# Side-chain choices in a minibinder against a nucleotidyl transferase domain protein

Our target was a polymerase nucleotidyl transferase domain-containing protein from Actinomycetota.

Target sequence: MLDAAAPILRSIAEEHGYSRLAVFGSVARRRARDDSDIDLVVEAPAGISSFDFIRFRQLLEQVLGRQIDLVEYGGLKPGLDDDIRREAVLL

Starting binder: MEEALREYRETDRRLEALIAEIEREGEAGGPPAFVAEALWALTTAAARLRRDVRKRASDEIIEFYIGVAVKIIGEVKTVLARHRAARQ

Structure prediction before any mutation:
């Protein structure tokens, strides 16, 4: 599912100025259920508007047909950010 | 937990107030593209926060999306002020 969608997701990310789109959490650990939210992390450049962030998340959700938890590298507390960087799998 | 929920309630109130203000701007003939985009962004941010709280998302996720909502509030207010100044 994510493997087949990865090129499209990367293309959408690049079009919106994002990089390093990756999966983490239960999907990265291969323990996700079919109804689980997909945890994604992305690197945003400075100056990207919050409107663009929400629009980007919704586009990813449309492609995947599922809701996602989208966060930015460095946007969470340092301990959690370190965990995400360690386990994230680039798409 | 208690701090994140207090921040959520405050942020939710701010979103609702601004949504109502933007709805009135539209009724008063404000720029349709701005009104539509602002309502979309504000209601989307509010729905996300309510979902995260309802589903008991981690404090970290809730706080991240509070930050997104606060930024959207600021961005909408800035554009609204600019449109109102341009009508003078």
């Amino acid at each position: 599912m994510l493997d087949a969608a990865a090129p499209i997701l990367r293309s959408i990310a690049e079009e919106h100025g994002y990089s390093r789109l990756a999966v983490f959490g239960s999907v990265a650990r291969r323990r996700a259920r079919d109804d689980s939210d997909i945890d994604l992390v992305v690197e945003a450049p400075a100056g990207i508007s919050s409107f663009d962030f929400i629009r980007f998340r919704q586009l990813l959700e449309q492609v995947l047909g599922r809701q996602i938890d989208l966060v930015e590298y460095g946007g969470l507390k340092p301990g959690l950010d370190d965990d995400i960087r360690r386990e994230a799998v680039l798409l | 937990m208690e701090e994140a929920l207090r921040e959520y309630r405050e942020t939710d109130r701010r979103l609702e107030a601004l949504i109502a203000e933007i709805e009135r701007e539209g009724e008063a003939g404000g720029p349709p593209a701005f009104v539509a985009e602002a309502l979309w962004a504000l209601t989307t941010a509010a729905a996300r926060l309510r979902r995260d709280v309802r589903k008991r998302a981690s404090d970290e996720i809730i706080e991240f999306y509070i930050g997104v909502a606060v930024k959207i509030i600021g961005e909408v207010k800035t554009v609204l002020a600019r449109h109102r100044a341009a009508r003078q």

Every structure and binding change here was computed rather than measured, reflecting how a predictive model rated each variant's interface.

## 1. Trp40 to Lys

We began on the binder's second helix with Trp40 to Lys, which scored below the starting design, our incumbent. The tryptophan had rested against target Ile54 and Arg55 and hydrogen-bonded to Gln58. The mutant could not be placed reliably, perhaps because a broad ring had given way to a thin, positive chain beside a target arginine.

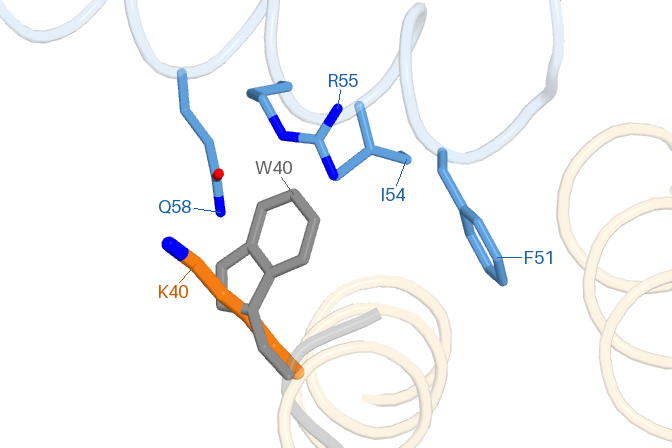
Binder Trp40 to Lys, with the old side chain gray, the new one orange, and target Phe51, Ile54, Arg55 and Gln58 blue. Dashes in these pictures mark polar contacts in a single prediction; the discussion ignores those that don't recur across predictions.

## 2. Ile72 to Tyr

Over on the third helix, Ile72 to Tyr also scored below the incumbent. Isoleucine had nestled against Ser50 and Ile54 on a target helix. With tyrosine there was no dependable arrangement to inspect, so we could only infer that the ring was too bulky.

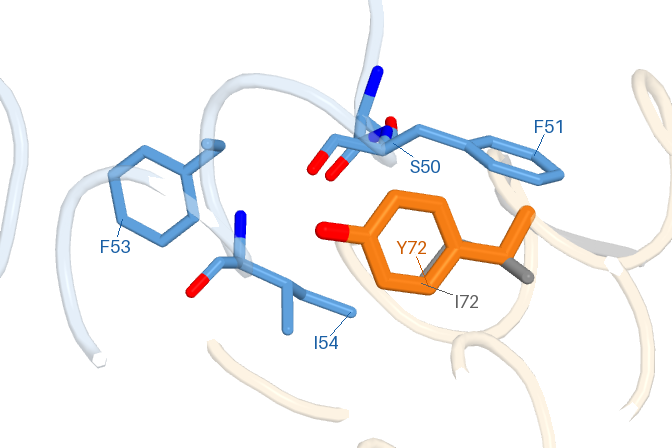
Ile72 to Tyr, laid onto the earlier pose beside target Ser50, Phe51, Phe53 and Ile54.

## 3. Phe64 to Leu

Next came Phe64 to Leu, and its score fell below the incumbent's. The phenylalanine had sat among target Phe53, Val71, Glu72, Gly75 and Leu76, where helix, strand and loop met. Leucine left the docking uncertain, suggesting that being hydrophobic was not enough without the ring's reach and flat face.

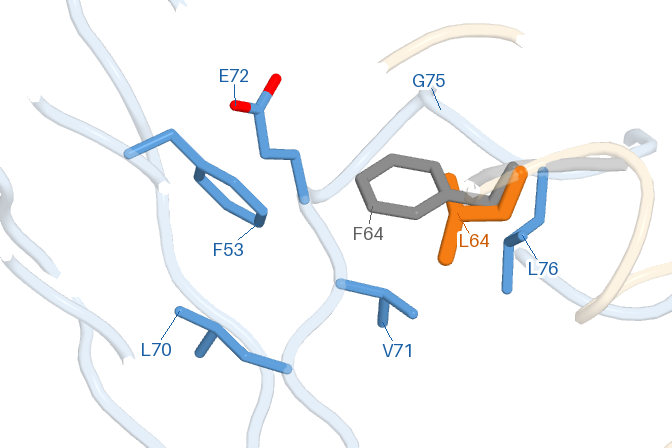
Phe64 to Leu, superimposed on the earlier pose near target Phe53, Val71, Glu72 and Leu76.

## 4. Glu75 to Gln

What about a subtler mutation, Glu75 to Gln? It scored below the starting design and had no trustworthy placement. Glutamate had touched target Phe51 and hydrogen-bonded to both the backbone and side chain of Ser50. Glutamine had nearly the same shape, but its neutral amide was probably a poorer acceptor for those bonds.

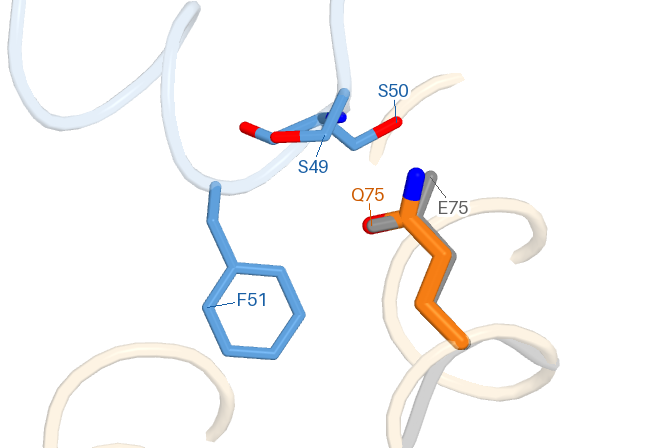
Glu75 to Gln, overlaid on the earlier pose with target Ser49, Ser50 and Phe51.

## 5. Arg48 to Asp

Arg48 to Asp reversed a charge on the second helix and scored above the incumbent. Arginine had formed a salt bridge with target Asp69 and a hydrogen bond to the backbone of Ile68, but had also pressed against the target's positive Arg57. Aspartate gave up those bonds and paired with Arg57. Turning repulsion into attraction apparently outweighed the losses, and Asp48 was carried forward.

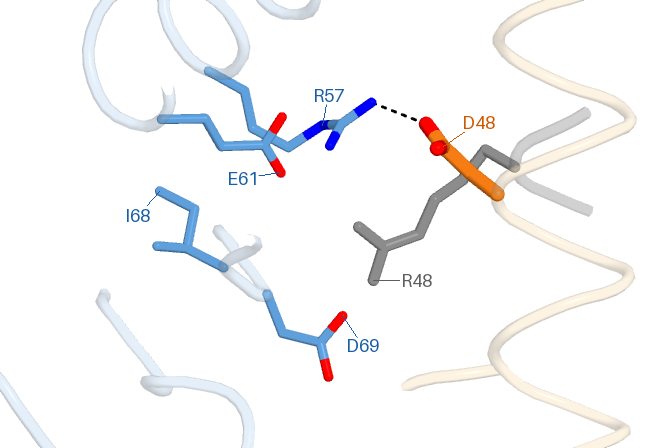
Arg48 to Asp among target Arg57, Glu61, Ile68 and Asp69.

## 6. Glu37 to Val

Earlier in that helix, Glu37 to Val scored below the new incumbent. Valine still touched target Phe51 but could not keep the salt bridge to Arg55. Contacts gained elsewhere, including binder Arg51 pairing with target Glu61, seemingly did not make up for it.

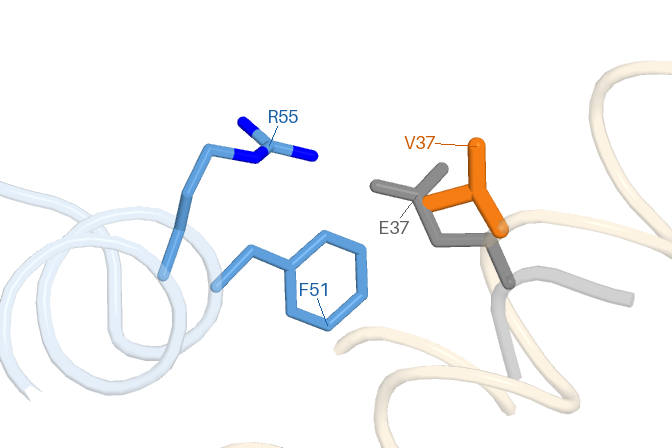
Glu37 to Val beside target Phe51 and Arg55.

## 7. Phe64 to Leu and Glu75 to Ile

This mutant combined Phe64 to Leu with Glu75 to Ile, and it scored far below the incumbent. Gone were the ring that had met target Phe53 and Val71 and the carboxylate that had bonded to Ser50. No convincing complex emerged, and we could not divide the blame between the mutations.

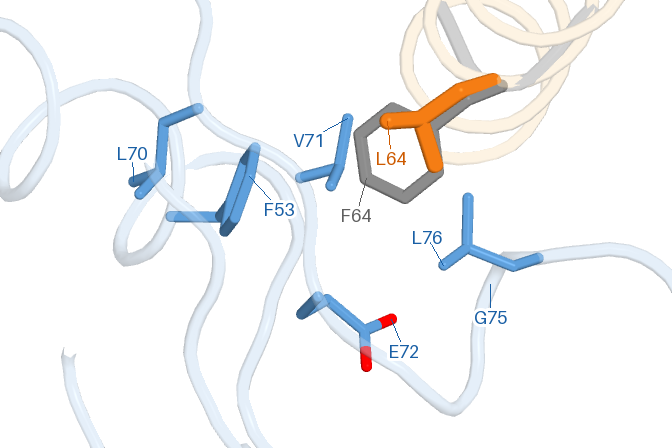
Phe64 to Leu, laid onto the earlier pose among target Phe53, Leu70, Val71 and Leu76.

## 8. Asp52 to Arg

With Asp52 to Arg, on the second helix, the score stayed about level with the incumbent's. Aspartate had faced a like charge in target Asp69. Arginine made a salt bridge there and bonded to the backbone of target Ile68, but approached the positive Arg57. Those effects may have cancelled, and Asp52 stayed.

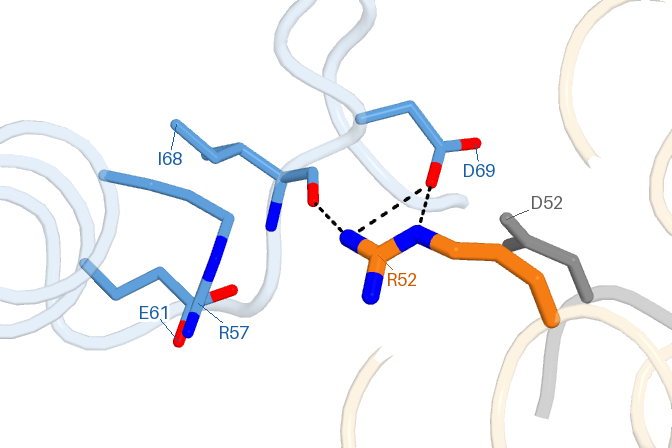
Asp52 to Arg with target Arg57, Glu61, Ile68 and Asp69.

## 9. Glu63 to Trp and Ile72 to Met

Together, Glu63 to Trp and Ile72 to Met, both on the third helix, scored above the incumbent. Tryptophan replaced a salt bridge to target Lys77 with packing against that lysine, while methionine kept the contact with target Ser50 and lost Ile54.

The neighbors shifted too. Binder Lys71 now touched target Ser50 and hydrogen-bonded to the backbone of Ile48, and binder Glu75 traded target Phe51 for Ser49. Both mutations were kept, though neither could be credited alone.

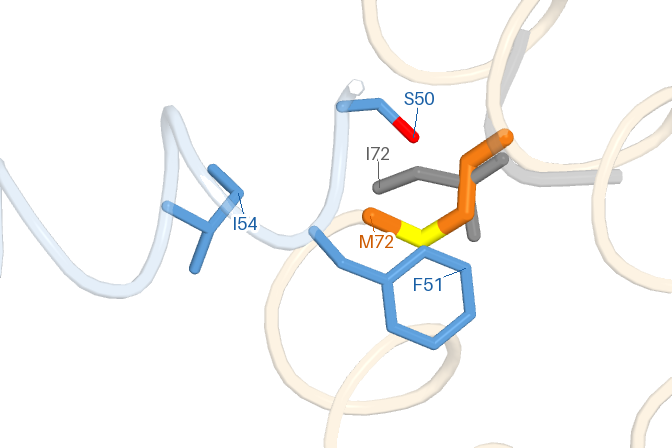
Ile72 to Met near target Ser50, Phe51 and Ile54.

## 10. Glu75 to Gln

Glu75 to Gln returned in this new background and scored below the incumbent. This time we could see what changed. Glutamine lay against target Phe51 without the hydrogen bonds to Ser50, and binder Lys71 let go of target Ile48 and Ser50. The glutamate therefore seemed to steady a small network of contacts.

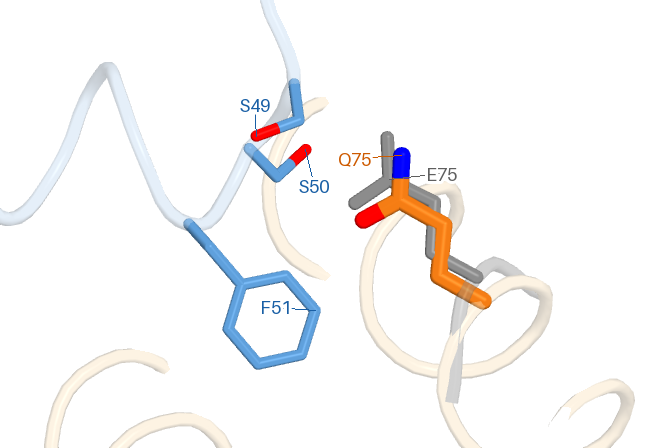
Glu75 to Gln beside target Ser49, Ser50 and Phe51.

## 11. Asp52 to Lys

Asp52 to Lys produced a mutant that scored below the incumbent. Locally, lysine replaced the repulsion from target Asp69 with a salt bridge. But binder Arg51 and Lys55 both lost their own bridges to that aspartate, so the newcomer may simply have competed for a partner that was already taken.

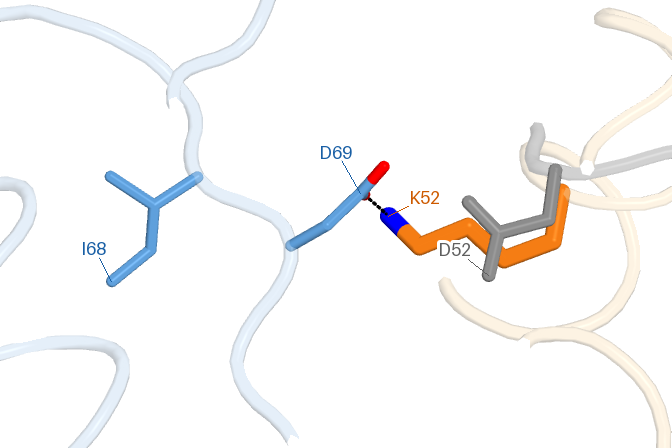
Asp52 to Lys next to target Ile68 and Asp69.

## 12. Lys71 to Tyr

On the third helix, Lys71 to Tyr took the score below the incumbent's. Lysine had bonded to the backbone of target Ile48 and leaned on Ser50, whereas tyrosine only grazed the serine. A flexible chain tipped with a hydrogen-bond donor presumably reached that backbone more easily than a rigid ring could.

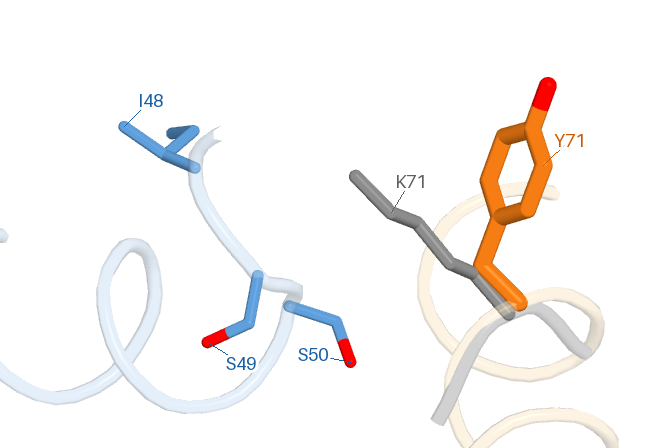
Lys71 to Tyr alongside target Ile48, Ser49 and Ser50.

## 13. Met72 to Tyr

Met72 to Tyr scored far below the incumbent. Methionine had fitted against target Ser50, and with tyrosine the binder's position again became unreliable. Seeing this in two backgrounds strengthened the inference that the site lacked room for such a ring.

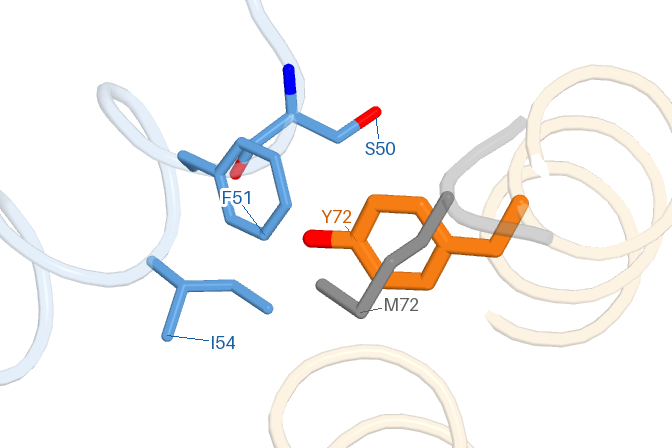
Met72 to Tyr with target Ser50, Phe51 and Ile54.

## 14. Phe64 to Lys

How did Phe64 to Lys fare? It scored far below the incumbent. Lysine still touched target Val71 and Leu76, and even hydrogen-bonded to the backbones of Glu72 and Gly74. However, the contact with target Phe53 vanished, and binder Tyr65 lost its packing against target Phe53 and Leu70. Polar bonds appeared to be a poor substitute for this aromatic cluster.

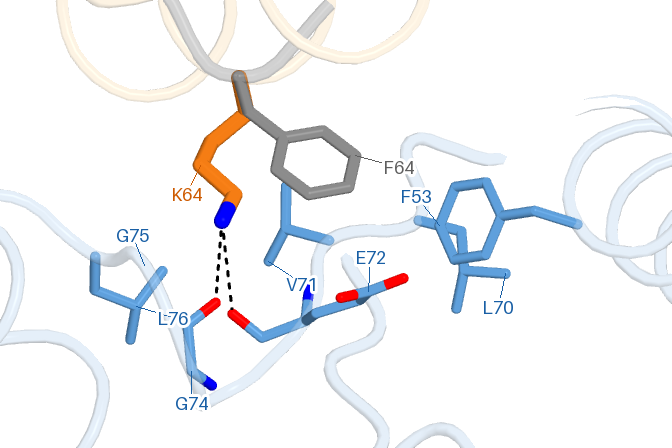
Phe64 to Lys among target Phe53, Leu70, Val71, Glu72, Gly74 and Leu76.

## 15. Asp52 to Leu

Asp52 to Leu scored above the incumbent and took its place. Leucine hardly reached target Asp69, so direct packing explained little. Elsewhere, binder Ile61 exchanged target Asp69 for Phe24 and binder Tyr65 gained a hydrogen bond to target Arg57, although binder Arg51 also drew near that like charge. One reading was that a neutral residue relieved the repulsion from Asp69 without the complications that arginine and lysine had brought.

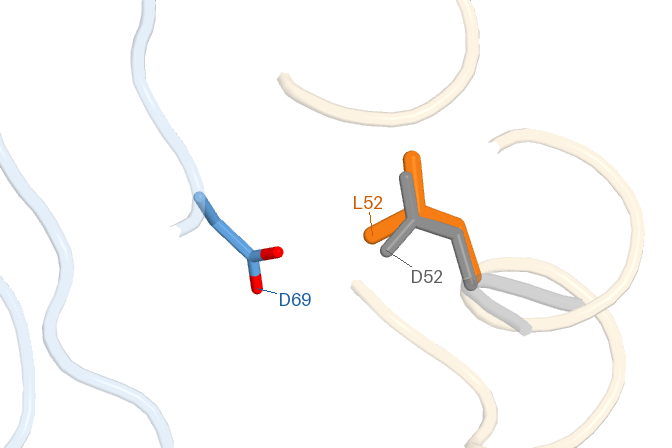
Asp52 to Leu opposite target Asp69.

## 16. Met72 to Leu

The mutant carrying Met72 to Leu scored below the new incumbent. Leucine kept the contact with target Ser50, hydrogen-bonded to it through its own backbone, and reached Phe51. Meanwhile, binder Lys71 came away from target Ser49 and Ser50, and binder Tyr65 lost its bond to target Arg57. Those indirect losses may have outweighed the local gains.

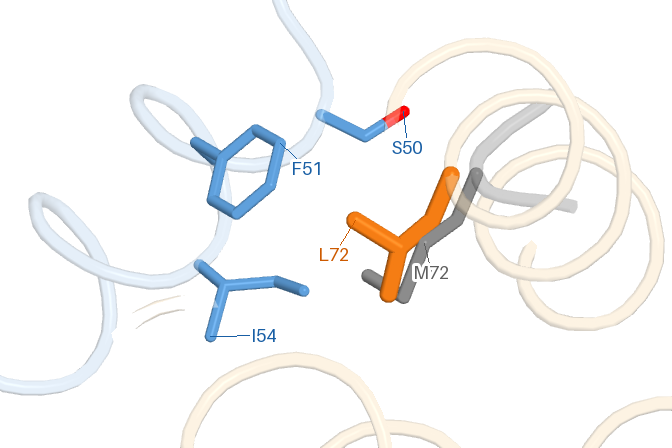
Met72 to Leu beside target Ser50, Phe51 and Ile54.

## 17. Tyr65 to Ile

After Tyr65 to Ile, on the third helix, the score landed far below the incumbent's. Tyrosine had laid its ring against target Phe53 and Leu70 while hydrogen-bonding to Arg57 and the Leu70 backbone. Isoleucine merely brushed Leu70. Both ring and hydroxyl probably mattered, though this mutation removed them together.

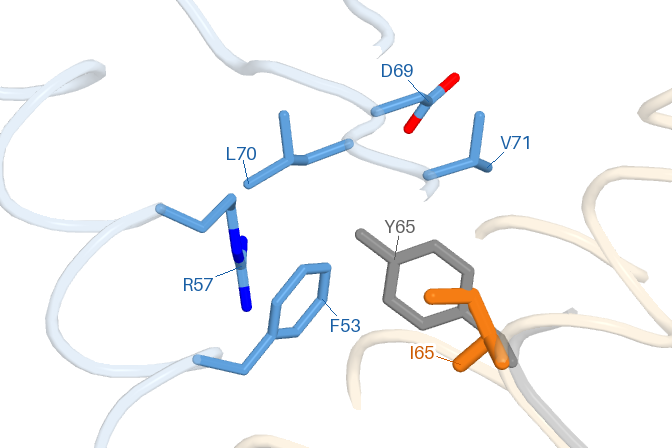
Tyr65 to Ile near target Phe53, Arg57, Asp69, Leu70 and Val71.

## 18. Glu60 to Pro

Near the start of the third helix, Glu60 to Pro scored above the incumbent and was kept. Glutamate had touched target Leu80 while sitting close to the negative Asp83. Proline removed that charge, retained Leu80 and added target Ile84. It likely suited this hydrophobic patch, and a helix's first turn was a plausible place to tolerate its ring.

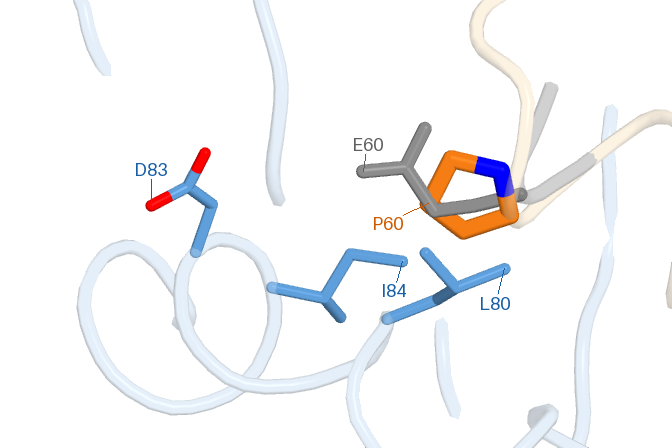
Glu60 to Pro with target Leu80, Asp83 and Ile84.

## What this target wanted from a binder

That mutant was the best overall, carrying Arg48 to Asp, Asp52 to Leu, Glu60 to Pro, Glu63 to Trp and Ile72 to Met. It scored far above the starting design, with a confidently predicted interface.

Final binder: MEEALREYRETDRRLEALIAEIEREGEAGGPPAFVAEALWALTTAAADLRRLVRKRASDPIIWFYIGVAVKMIGEVKTVLARHRAARQ

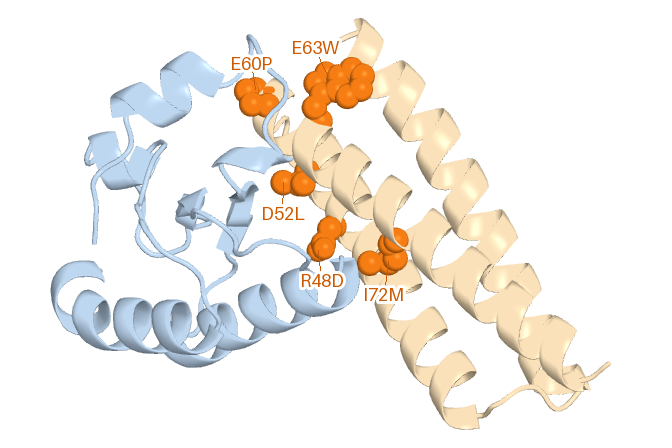
The whole final complex, with the target pale blue, the binder pale orange, and side chains that differ from the start as orange spheres.

So what did the predictions favor? At the center, they favored aromatic residues: binder Phe64 and Tyr65 around target Phe53, and binder Trp40 across target Ile54 and Arg55. Around these, they favored matched charges, with binder Glu37 facing target Arg55, binder Asp48 facing target Arg57, and a neutral Leu52 leaving target Asp69 to binder Arg51 and Lys55.

At one end of the third helix, they preferred Lys71 and Glu75 as hydrogen-bond partners for target Ile48 and Ser50. At the other, they preferred a nonpolar Pro60 against target Leu80 and Ile84. Binder Trp63 and Met72 were supported as a pair, and methionine also scored above leucine and tyrosine at its position.

The things to avoid, by these predictions, were replacing the central rings with aliphatic or charged chains, putting tyrosine at binder position 71 or 72, removing the carboxylate at 37 or 75, and adding a salt bridge at the expense of a neighbor's.